Interviewer: The target is a BFD-like [2Fe-2S]-binding domain-containing protein from Brachyspira, and the binder is an antibody Fv with one heavy and one light chain.
Target sequence: MFEKNLNSTICFCKNIKYKEVIDAIKENNYTTLEEVMHHTKAGITCWSCRGDIKDLLEEYKKTGKILSIKNQ
Starting design: VH: QVQLVESGGGSVQPGRSLRLSCEASGFTFSDSSMHWVRQPPGKGLEWVSSIYPDFDDIAYADSVKGRFTISRDNARNSLYLQMNSLRLEDTAFYYCAKGTFDDETYGYRLEYWGQGTLVTVSS VL: QSVLTQPPSASGTPGQRVTISCSGSSSNIGATPVYWYQQLPGTAPKLLIYRNDERPSGVPDRFSGSRSGTSASLAISGLRSEDEADYYCAAPPSRETDGQVFGTGTKVTVL

In silico complex, binder last:
């Protein structure tokens, strides 16, 4: 099983990396999937990544951080 | 108590322009996605355009891209559709609708609709 | 350009069960939630079903929805004269837009 990192792609249809989404969440304190999708364009086209984005939001909501995705 | 009232429909010749308005009440307009859906007389529904709240995001159906412009004025609780270069096939009832985002299925439902305004394009 | 295919009409007598099919593809019904809209004669559409099978407040439980594979179905049990209307399925495309793809519409007639 491979580990995802900040350079891994979260939205394949728009070629958006985890870093872009995580940075947006942290810099703006987004709390909803709707905010993240429309501000980053991740998930707007490909529905498959909406659950992944939601998971990042839930981690941030619970802990104030997103540490499940490593810098590599 | 949600109300949506469209206006601005009418008869015009091909190539001309019209601007539709939708006045909203009974909800926090600035927090809601807003949508235009059209229906040619005696035919089915066709999505036209969507605008989202403070996200600056807009979407158009391919059939209207480059000709129609959706906009909103949150201070006036108003949604607009500027329709340029109108064609015969743009003849339809135009409805505005309030969308609601669903956190479980990640989609938008068109929860409340106005009564529609008729646009007729004919020579 | 995509469209969800529905039968053009369906009919029943009061008390019967009527079903309306909605055929799509893996790029819409197969991947995204299904909605149903009721349009009474001369009126605007009204949301009837969302999340494939959920009813908004005020929609009677004789309306039910389902989805299987790339198809969806609306059932009206205990058919009443006030159910005479056009019914549209809808689903967002899974690519390129937040819009909706509507079905071709089914006119339900109560005999």
């Amino acid at each position: 099983m491979f580990e995802k990192n900040l350079n891994s792609t979260i939205c394949f249809c728009k070629n958006i990396k985890y870093k872009e989404v995580i940075d947006a969440i942290k810099e703006n304190n987004y709390t909803t999937l709707e905010e993240v999708m429309h501000h980053t364009k991740a998930g707007i086209t490909c529905w498959s990544c909406r659950g992944d984005i939601k998971d990042l939001l839930e981690e941030y909501k619970k802990t104030g951080k997103i540490l499940s995705i490593k810098n590599q | 108590q949600v109300q949506l009232v469209e206006s601005g429909g009418g008869s015009v010749q091909p190539g001309r322009s019209l601007r539709l308005s939708c006045e909203a009440s009974g909800f926090t307009f600035s927090d809601s996605s807003m949508h235009w859906v059209r229906q040619p007389p005696g035919k089915g529904l066709e999505w036209v355009s969507s605008i989202y709240p403070d996200f600056d995001d807009i979407a158009y159906a391919d059939s209207v891209k480059g000709r129609f412009t959706i906009s909103r004025d949150n201070a006036r609780n108003s949604l607009y559709l500027q329709m340029n270069s109108l064609r015969l096939e743009d003849t339809a009832f135009y409805y505005c609708a309030k969308g609601t985002f669903d956190d479980e299925t990640y989609g938008y439902r068109l929860e409340y609709w106005g009564q529609g305004t008729l646009v007729t394009v004919s020579s | 350009q995509s469209v969800l295919t529905q039968p053009p009409s369906a009919s029943g007598t009061p008390g019967q069960r009527v079903t309306i099919s909605c055929s799509g593809s893996s790029s819409n019904i197969g991947a995204t939630p299904v909605y149903w809209y009721q349009q009474l004669p001369g009126t605007a559409p009204k949301l009837l079903i969302y999340r494939n099978d959920e009813r908004p407040s005020g929609v009677p439980d004789r309306f039910s929805g389902s989805r299987s594979g790339t198809s969806a179905s609306l059932a009206i049990s205990g058919l009443r004269s006030e159910d005479e209307a056009d019914y549209y399925c809808a689903a967002p495309p899974s690519r390129e837009t937040d819009g909706q793809v509507f079905g071709t519409g089914t006119k339900v007639t109560v005999l």

Designer: Every structure and every effect on binding discussed here was computed, and none was measured in a laboratory.

Interviewer: Take the heavy-chain change Y106F, with residues counted straight along each chain. Would this variant be a stronger or a weaker candidate for binding the target?

Designer: Neither; it is predicted to be equivalent, so the starting design stays the reference. Y106 sits in CDR-H3 against the target's L33, R50 and G51, and its backbone hydrogen-bonds to R50. F106 keeps all of that and also reaches W47 and K54. The tyrosine's hydroxyl makes no hydrogen bond to the target here, which probably explains why losing it costs nothing.

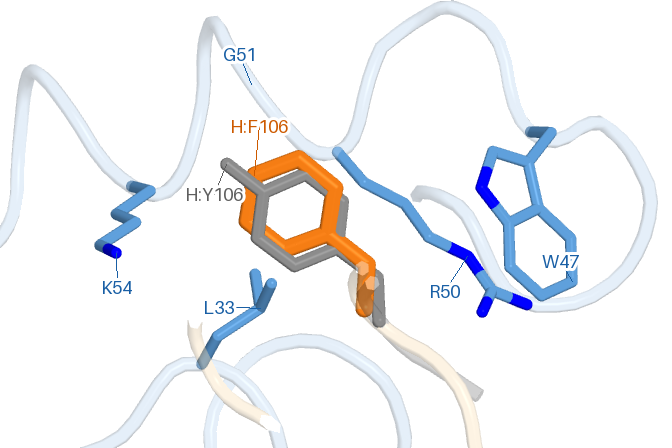
Heavy-chain Y106F, with the old side chain in gray, the new one in orange and the target's L33, W47, R50, G51 and K54 in blue. These views use one predicted model apiece and draw its polar contacts as dashes; the text follows the consensus of the predictions, so the two can differ.

Interviewer: Now three changes together: heavy Y106W, light P33W and light R95S. If they were made, would binding to the target suffer?

Designer: Yes, binding is predicted to suffer badly, and the reference is unchanged. Before the changes, heavy Y106 lies on L33, R50 and G51, light P33 in CDR-L1 rests on the target's W47, and light R95 in CDR-L3 only grazes T45. The model can't place the variant reliably, so there are no new contacts to read. Two bulky tryptophans may simply be too large for a closely packed site, but the three changes can't be separated.

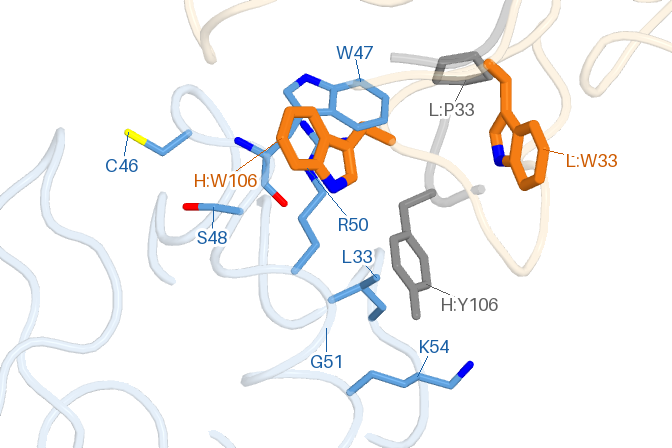
Heavy-chain Y106W and light-chain P33W laid onto the earlier design's pose, near the target's L33, W47, R50 and K54.

Interviewer: Next is heavy F55I, in CDR-H2. Characterise its effect on binding to the target.

Designer: Unfavourable: predicted binding worsens, and the starting design remains the reference. F55 lies against the target's H38 and H39. With isoleucine there, the model finds no dependable placement. Isoleucine is greasy but has no aromatic ring, and in this pose the ring may be what suits the two histidines.

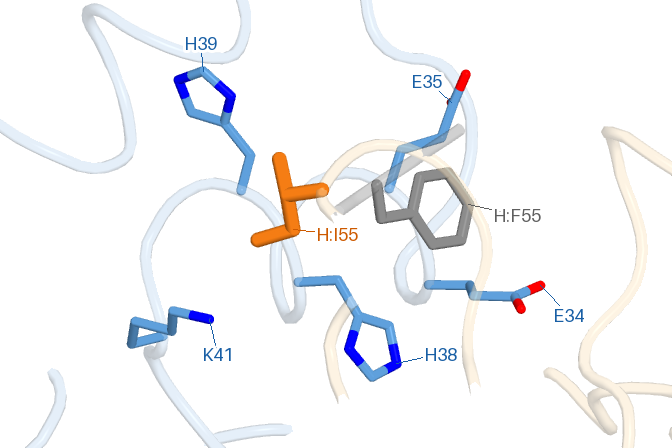
Heavy-chain F55I beside the target's H38, H39 and K41.

Interviewer: On the light chain, D98N swaps an acid for its neutral amide in CDR-L3. Would that variant be a stronger or a weaker candidate?

Designer: Stronger, by prediction, and it becomes the new reference. D98 makes only slight contact with the target's I44. N98 hydrogen-bonds through its side chain to the backbone of I44 and also to R50. Elsewhere, heavy D56 gains a salt bridge with K41, heavy D57 reaches I44, and the backbone of light T97 pairs with that of T45. Heavy F55 lets go of H38 and H39. The likely reason for the gain is that the polar amide finds partners the acid was not using.

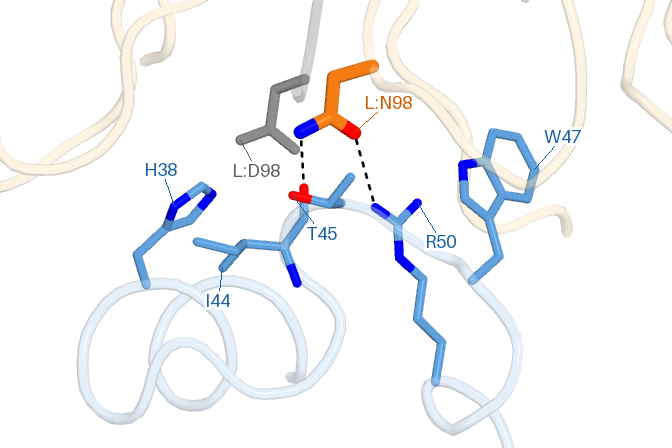
Light-chain D98N near the target's I44, T45, W47 and R50.

Interviewer: Light S94Y puts a large aromatic into the same loop. If it were made, would binding suffer?

Designer: Yes, the prediction is a severe loss, so the D98N design stays the reference. S94 is small and only brushes the target's W47. The model has no trustworthy position for Y94. My inference is that there is too little room for a ring beside W47, even though two aromatics can often stack well.

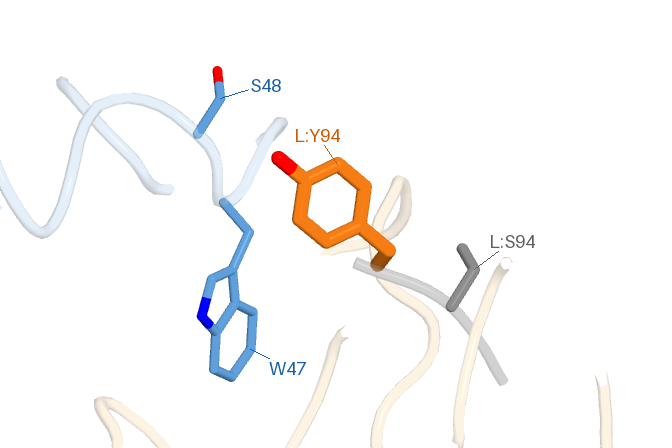
Light-chain S94Y beside the target's W47 and S48.

Interviewer: Consider heavy Y52H together with heavy F101R. Characterise the effect on binding.

Designer: Unfavourable, and strongly so in the predictions; the reference stands. Y52, in CDR-H2, rests on the target's H38. F101, in CDR-H3, fills a spot between L33, E34 and M37. Neither replacement gets a reliable placement. A charged arginine is a poor stand-in for phenylalanine against the greasy L33 and M37, which may be part of the problem, but the pair was only tried together.

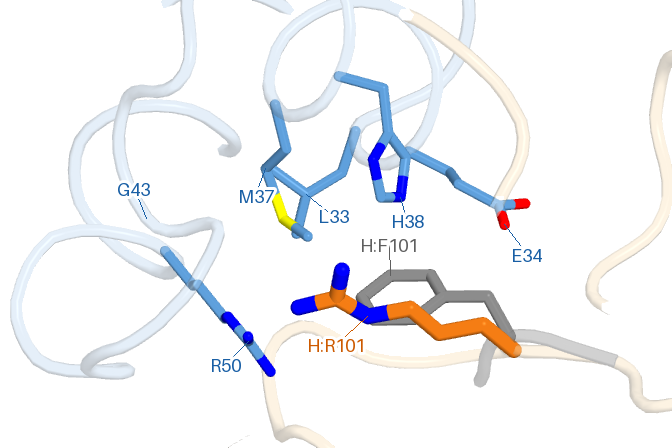
Heavy-chain F101R laid onto the earlier design's pose, near the target's L33, E34, M37 and R50.

Interviewer: Heavy D103N and light R95K are both conservative. Would the variant be stronger or weaker?

Designer: Weaker, by prediction, so the reference doesn't move. Heavy residue 103 hydrogen-bonds to the target's K54 through its backbone, before and after. Light residue 95 keeps its backbone pairing with W47 and its packing there too. The one listed loss is light T32's contact with W47. That fits a weaker result but hardly accounts for it, and nothing shows which change is responsible.

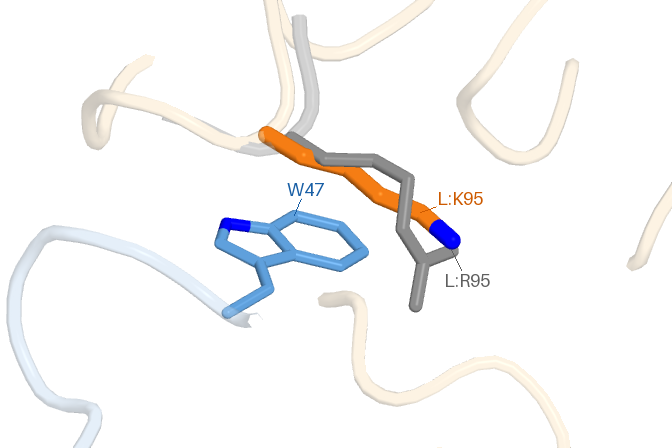
Light-chain R95K against the target's W47.

Interviewer: Heavy Y106F comes round again, now on the D98N background. If it were made, would binding suffer?

Designer: No, binding is predicted to improve this time, and the design with F106 becomes the reference. In this background Y106 already touches L33, W47, R50, G51 and K54, with its backbone bonded to R50, and F106 does exactly the same. The contacts therefore don't explain the gain. What they do show is that the hydroxyl has no target partner in either background.

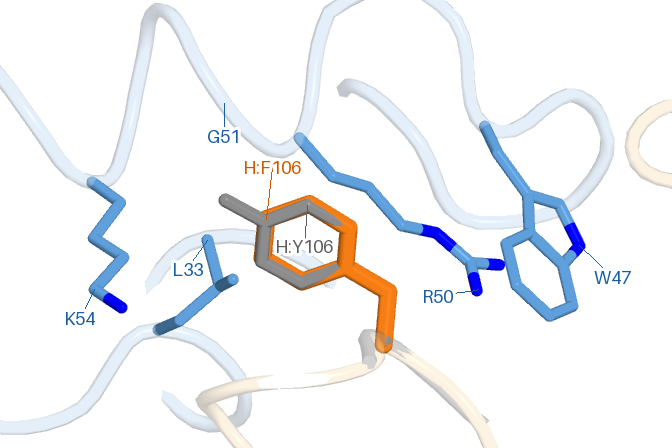
Heavy-chain Y106F on the newer background, with the target's L33, W47, R50, G51 and K54.

Interviewer: Heavy Y108F also removes a hydroxyl, and here it is joined by light T32V. Characterise the effect.

Designer: Unfavourable: predicted binding falls sharply, and the reference is kept. Unlike Y106, heavy Y108 uses its side chain to hydrogen-bond to the target's E34 and H38, as well as packing on E34. Light T32 sits on W47. The model can't settle the variant's position. Phenylalanine can't make those hydrogen bonds, a probable cause, though T32V may contribute.

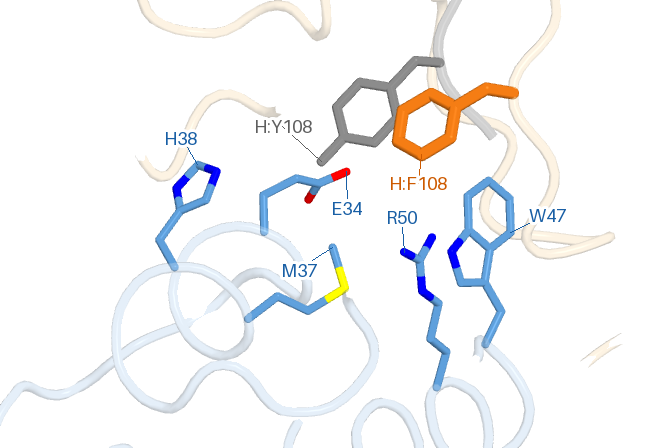
Heavy-chain Y108F near the target's E34, M37 and H38.

Interviewer: Light T97R brings a long, positively charged side chain to CDR-L3. Stronger or weaker?

Designer: Weaker, the model predicts, and the reference stays put. The backbone of T97 hydrogen-bonds to the target's W47. R97 loses that bond and only skims T45 and W47, while neighbouring N98 loses its hydrogen bond to R50. The bulky arginine probably disturbs this stretch of the loop.

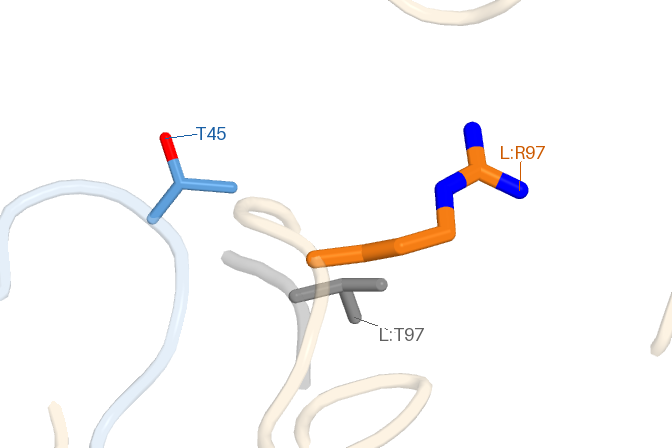
Light-chain T97R near the target's T45.

Interviewer: Light E96D shortens an acid by one carbon. If it were made, would binding suffer?

Designer: No, it is predicted to hold steady, and the reference is unchanged. Both E96 and D96 touch the target's T45, C46 and W47 only lightly. The charge is the same and neither side chain has a firm partner, so a neutral result seems reasonable.

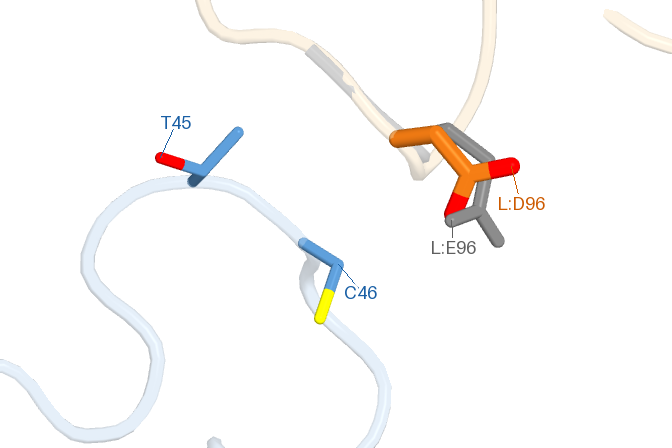
Light-chain E96D near the target's T45 and C46.

Interviewer: Back to position 97, with the much gentler light T97S. Characterise its effect.

Designer: Neutral: predicted binding is essentially unaltered, so the reference remains. S97 keeps the hydrogen bond to the target's W47. That bond comes from the binder's backbone, so a small side chain of either kind can presumably support it, where arginine did not.

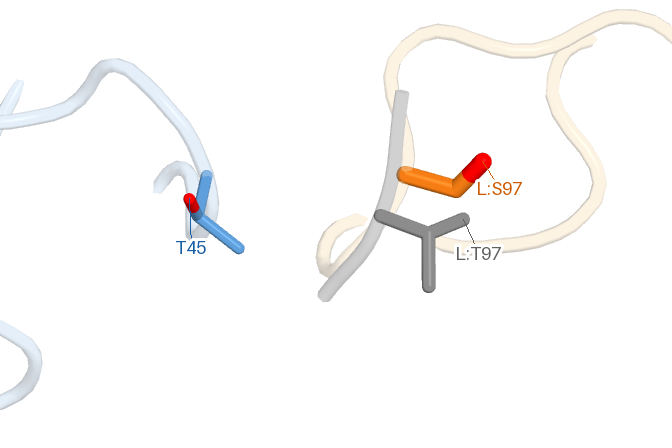
Light-chain T97S near the target's T45.

Interviewer: Heavy Y52V and heavy G99A come as a pair. Would the variant be a stronger or a weaker candidate?

Designer: Stronger, according to the prediction, and it becomes the reference. Y52 rests on the target's H38, whereas V52 packs on I44, a sensible match of two greasy side chains. Residue 99, in CDR-H3, has no steady target contact either way. Around them, heavy D56 also reaches I44, and heavy D57 trades its links to H38 and K41 for a hydrogen bond and packing on T45. The gain belongs to the pair, since neither change was tested alone.

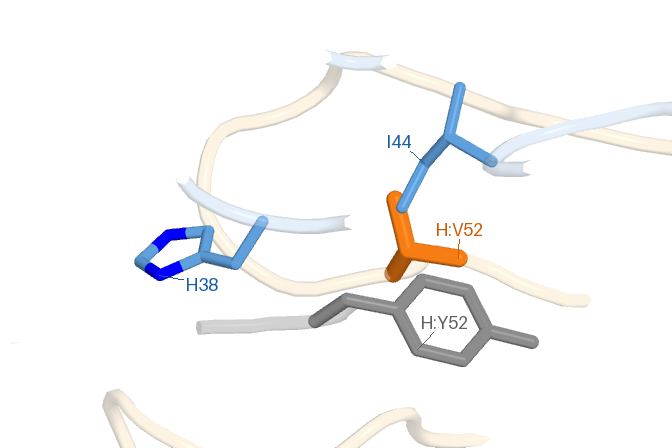
Heavy-chain Y52V near the target's H38 and I44.

Interviewer: Three more together: heavy F55A, heavy R109Y and light E96D. If they were made, would binding suffer?

Designer: No, binding is predicted to improve, and this design becomes the reference. Heavy residues 55 and 109 have no steady target contact before or after, and light D96 touches T45, C46 and W47 as lightly as E96 did. The visible gains are at heavy Y108, which hydrogen-bonds to E34 and packs on M37; heavy D56 gives up I44. How the changes bring this about is unclear, and E96D alone was neutral earlier.

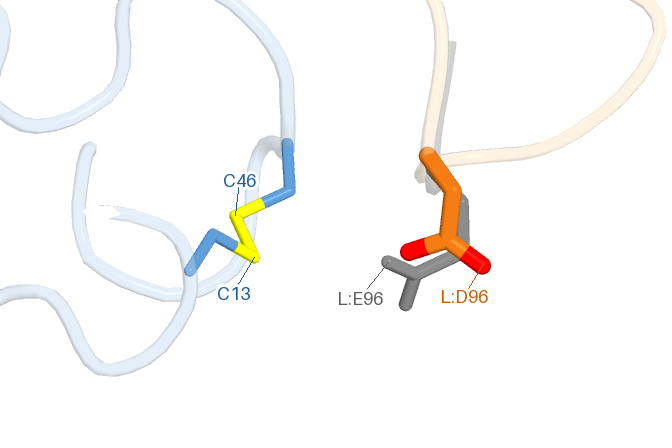
Light-chain E96D near the target's C13 and C46.

Interviewer: And heavy D56T, heavy T105I and light D96S? Characterise the effect.

Designer: Unfavourable: a large predicted loss, leaving the reference as it was. Heavy D56 packs on the target's K41 and forms a salt bridge with it. Heavy T105 and light D96 make only glancing contacts. No reliable placement emerges for the variant. Threonine has no charge to offer K41, a likely contributor, but the three changes arrive together.

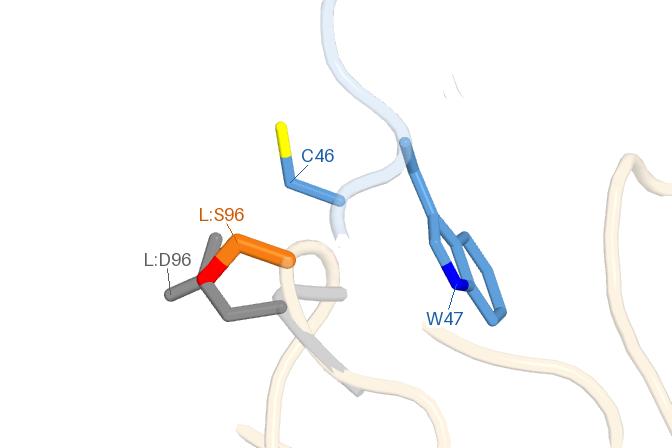
Light-chain D96S near the target's C46 and W47.

Interviewer: Which design comes out best overall?

Designer: The one carrying heavy Y52V, F55A, G99A, Y106F and R109Y with light E96D and D98N. It is predicted to bind far better than the starting design.
Final design: VH: QVQLVESGGGSVQPGRSLRLSCEASGFTFSDSSMHWVRQPPGKGLEWVSSIVPDADDIAYADSVKGRFTISRDNARNSLYLQMNSLRLEDTAFYYCAKATFDDETFGYYLEYWGQGTLVTVSS VL: QSVLTQPPSASGTPGQRVTISCSGSSSNIGATPVYWYQQLPGTAPKLLIYRNDERPSGVPDRFSGSRSGTSASLAISGLRSEDEADYYCAAPPSRDTNGQVFGTGTKVTVL

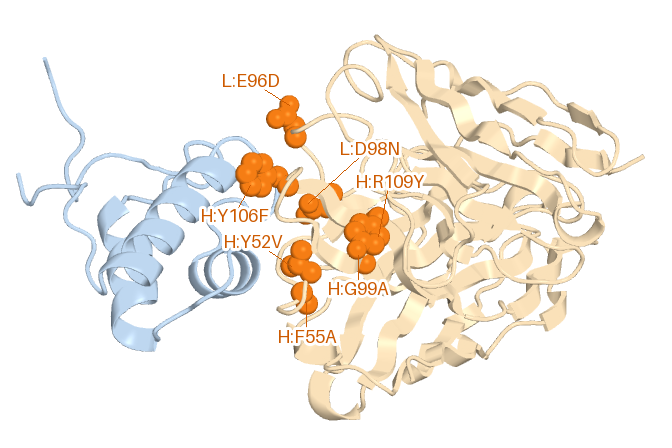
The whole final complex, with the target in pale blue, the binder in pale orange and the side chains that differ from the start as orange spheres.

Interviewer: So what does this target want from a binder?

Designer: The predictions favor three things. First, a greasy CDR-H3: heavy F101 against L33 and M37, and F106 against L33, R50, G51 and K54. Position 106 accepts tyrosine or phenylalanine, while tryptophan appeared only in a failed trio. Y108 should probably stay tyrosine, for its hydrogen bond to E34.

Second, acids in CDR-H2 facing K41: heavy D54 and D56 both form salt bridges with it, while D57 bonds to T45. Valine at 52 suits I44. An aromatic at 55 seemed useful at first, but alanine is tolerated once that residue no longer touches the target.

Third, a compact light chain around W47. T32, P33 and P92 pack on it, and R95 adds packing and a backbone bond. Position 97 wants something small, and N98 is the clearest single gain, tying I44 to R50.

Avoid large side chains at light 94 and 97, and be wary of removing the charge at heavy 56 or the hydroxyl at heavy 108, though those two were only tested alongside other changes.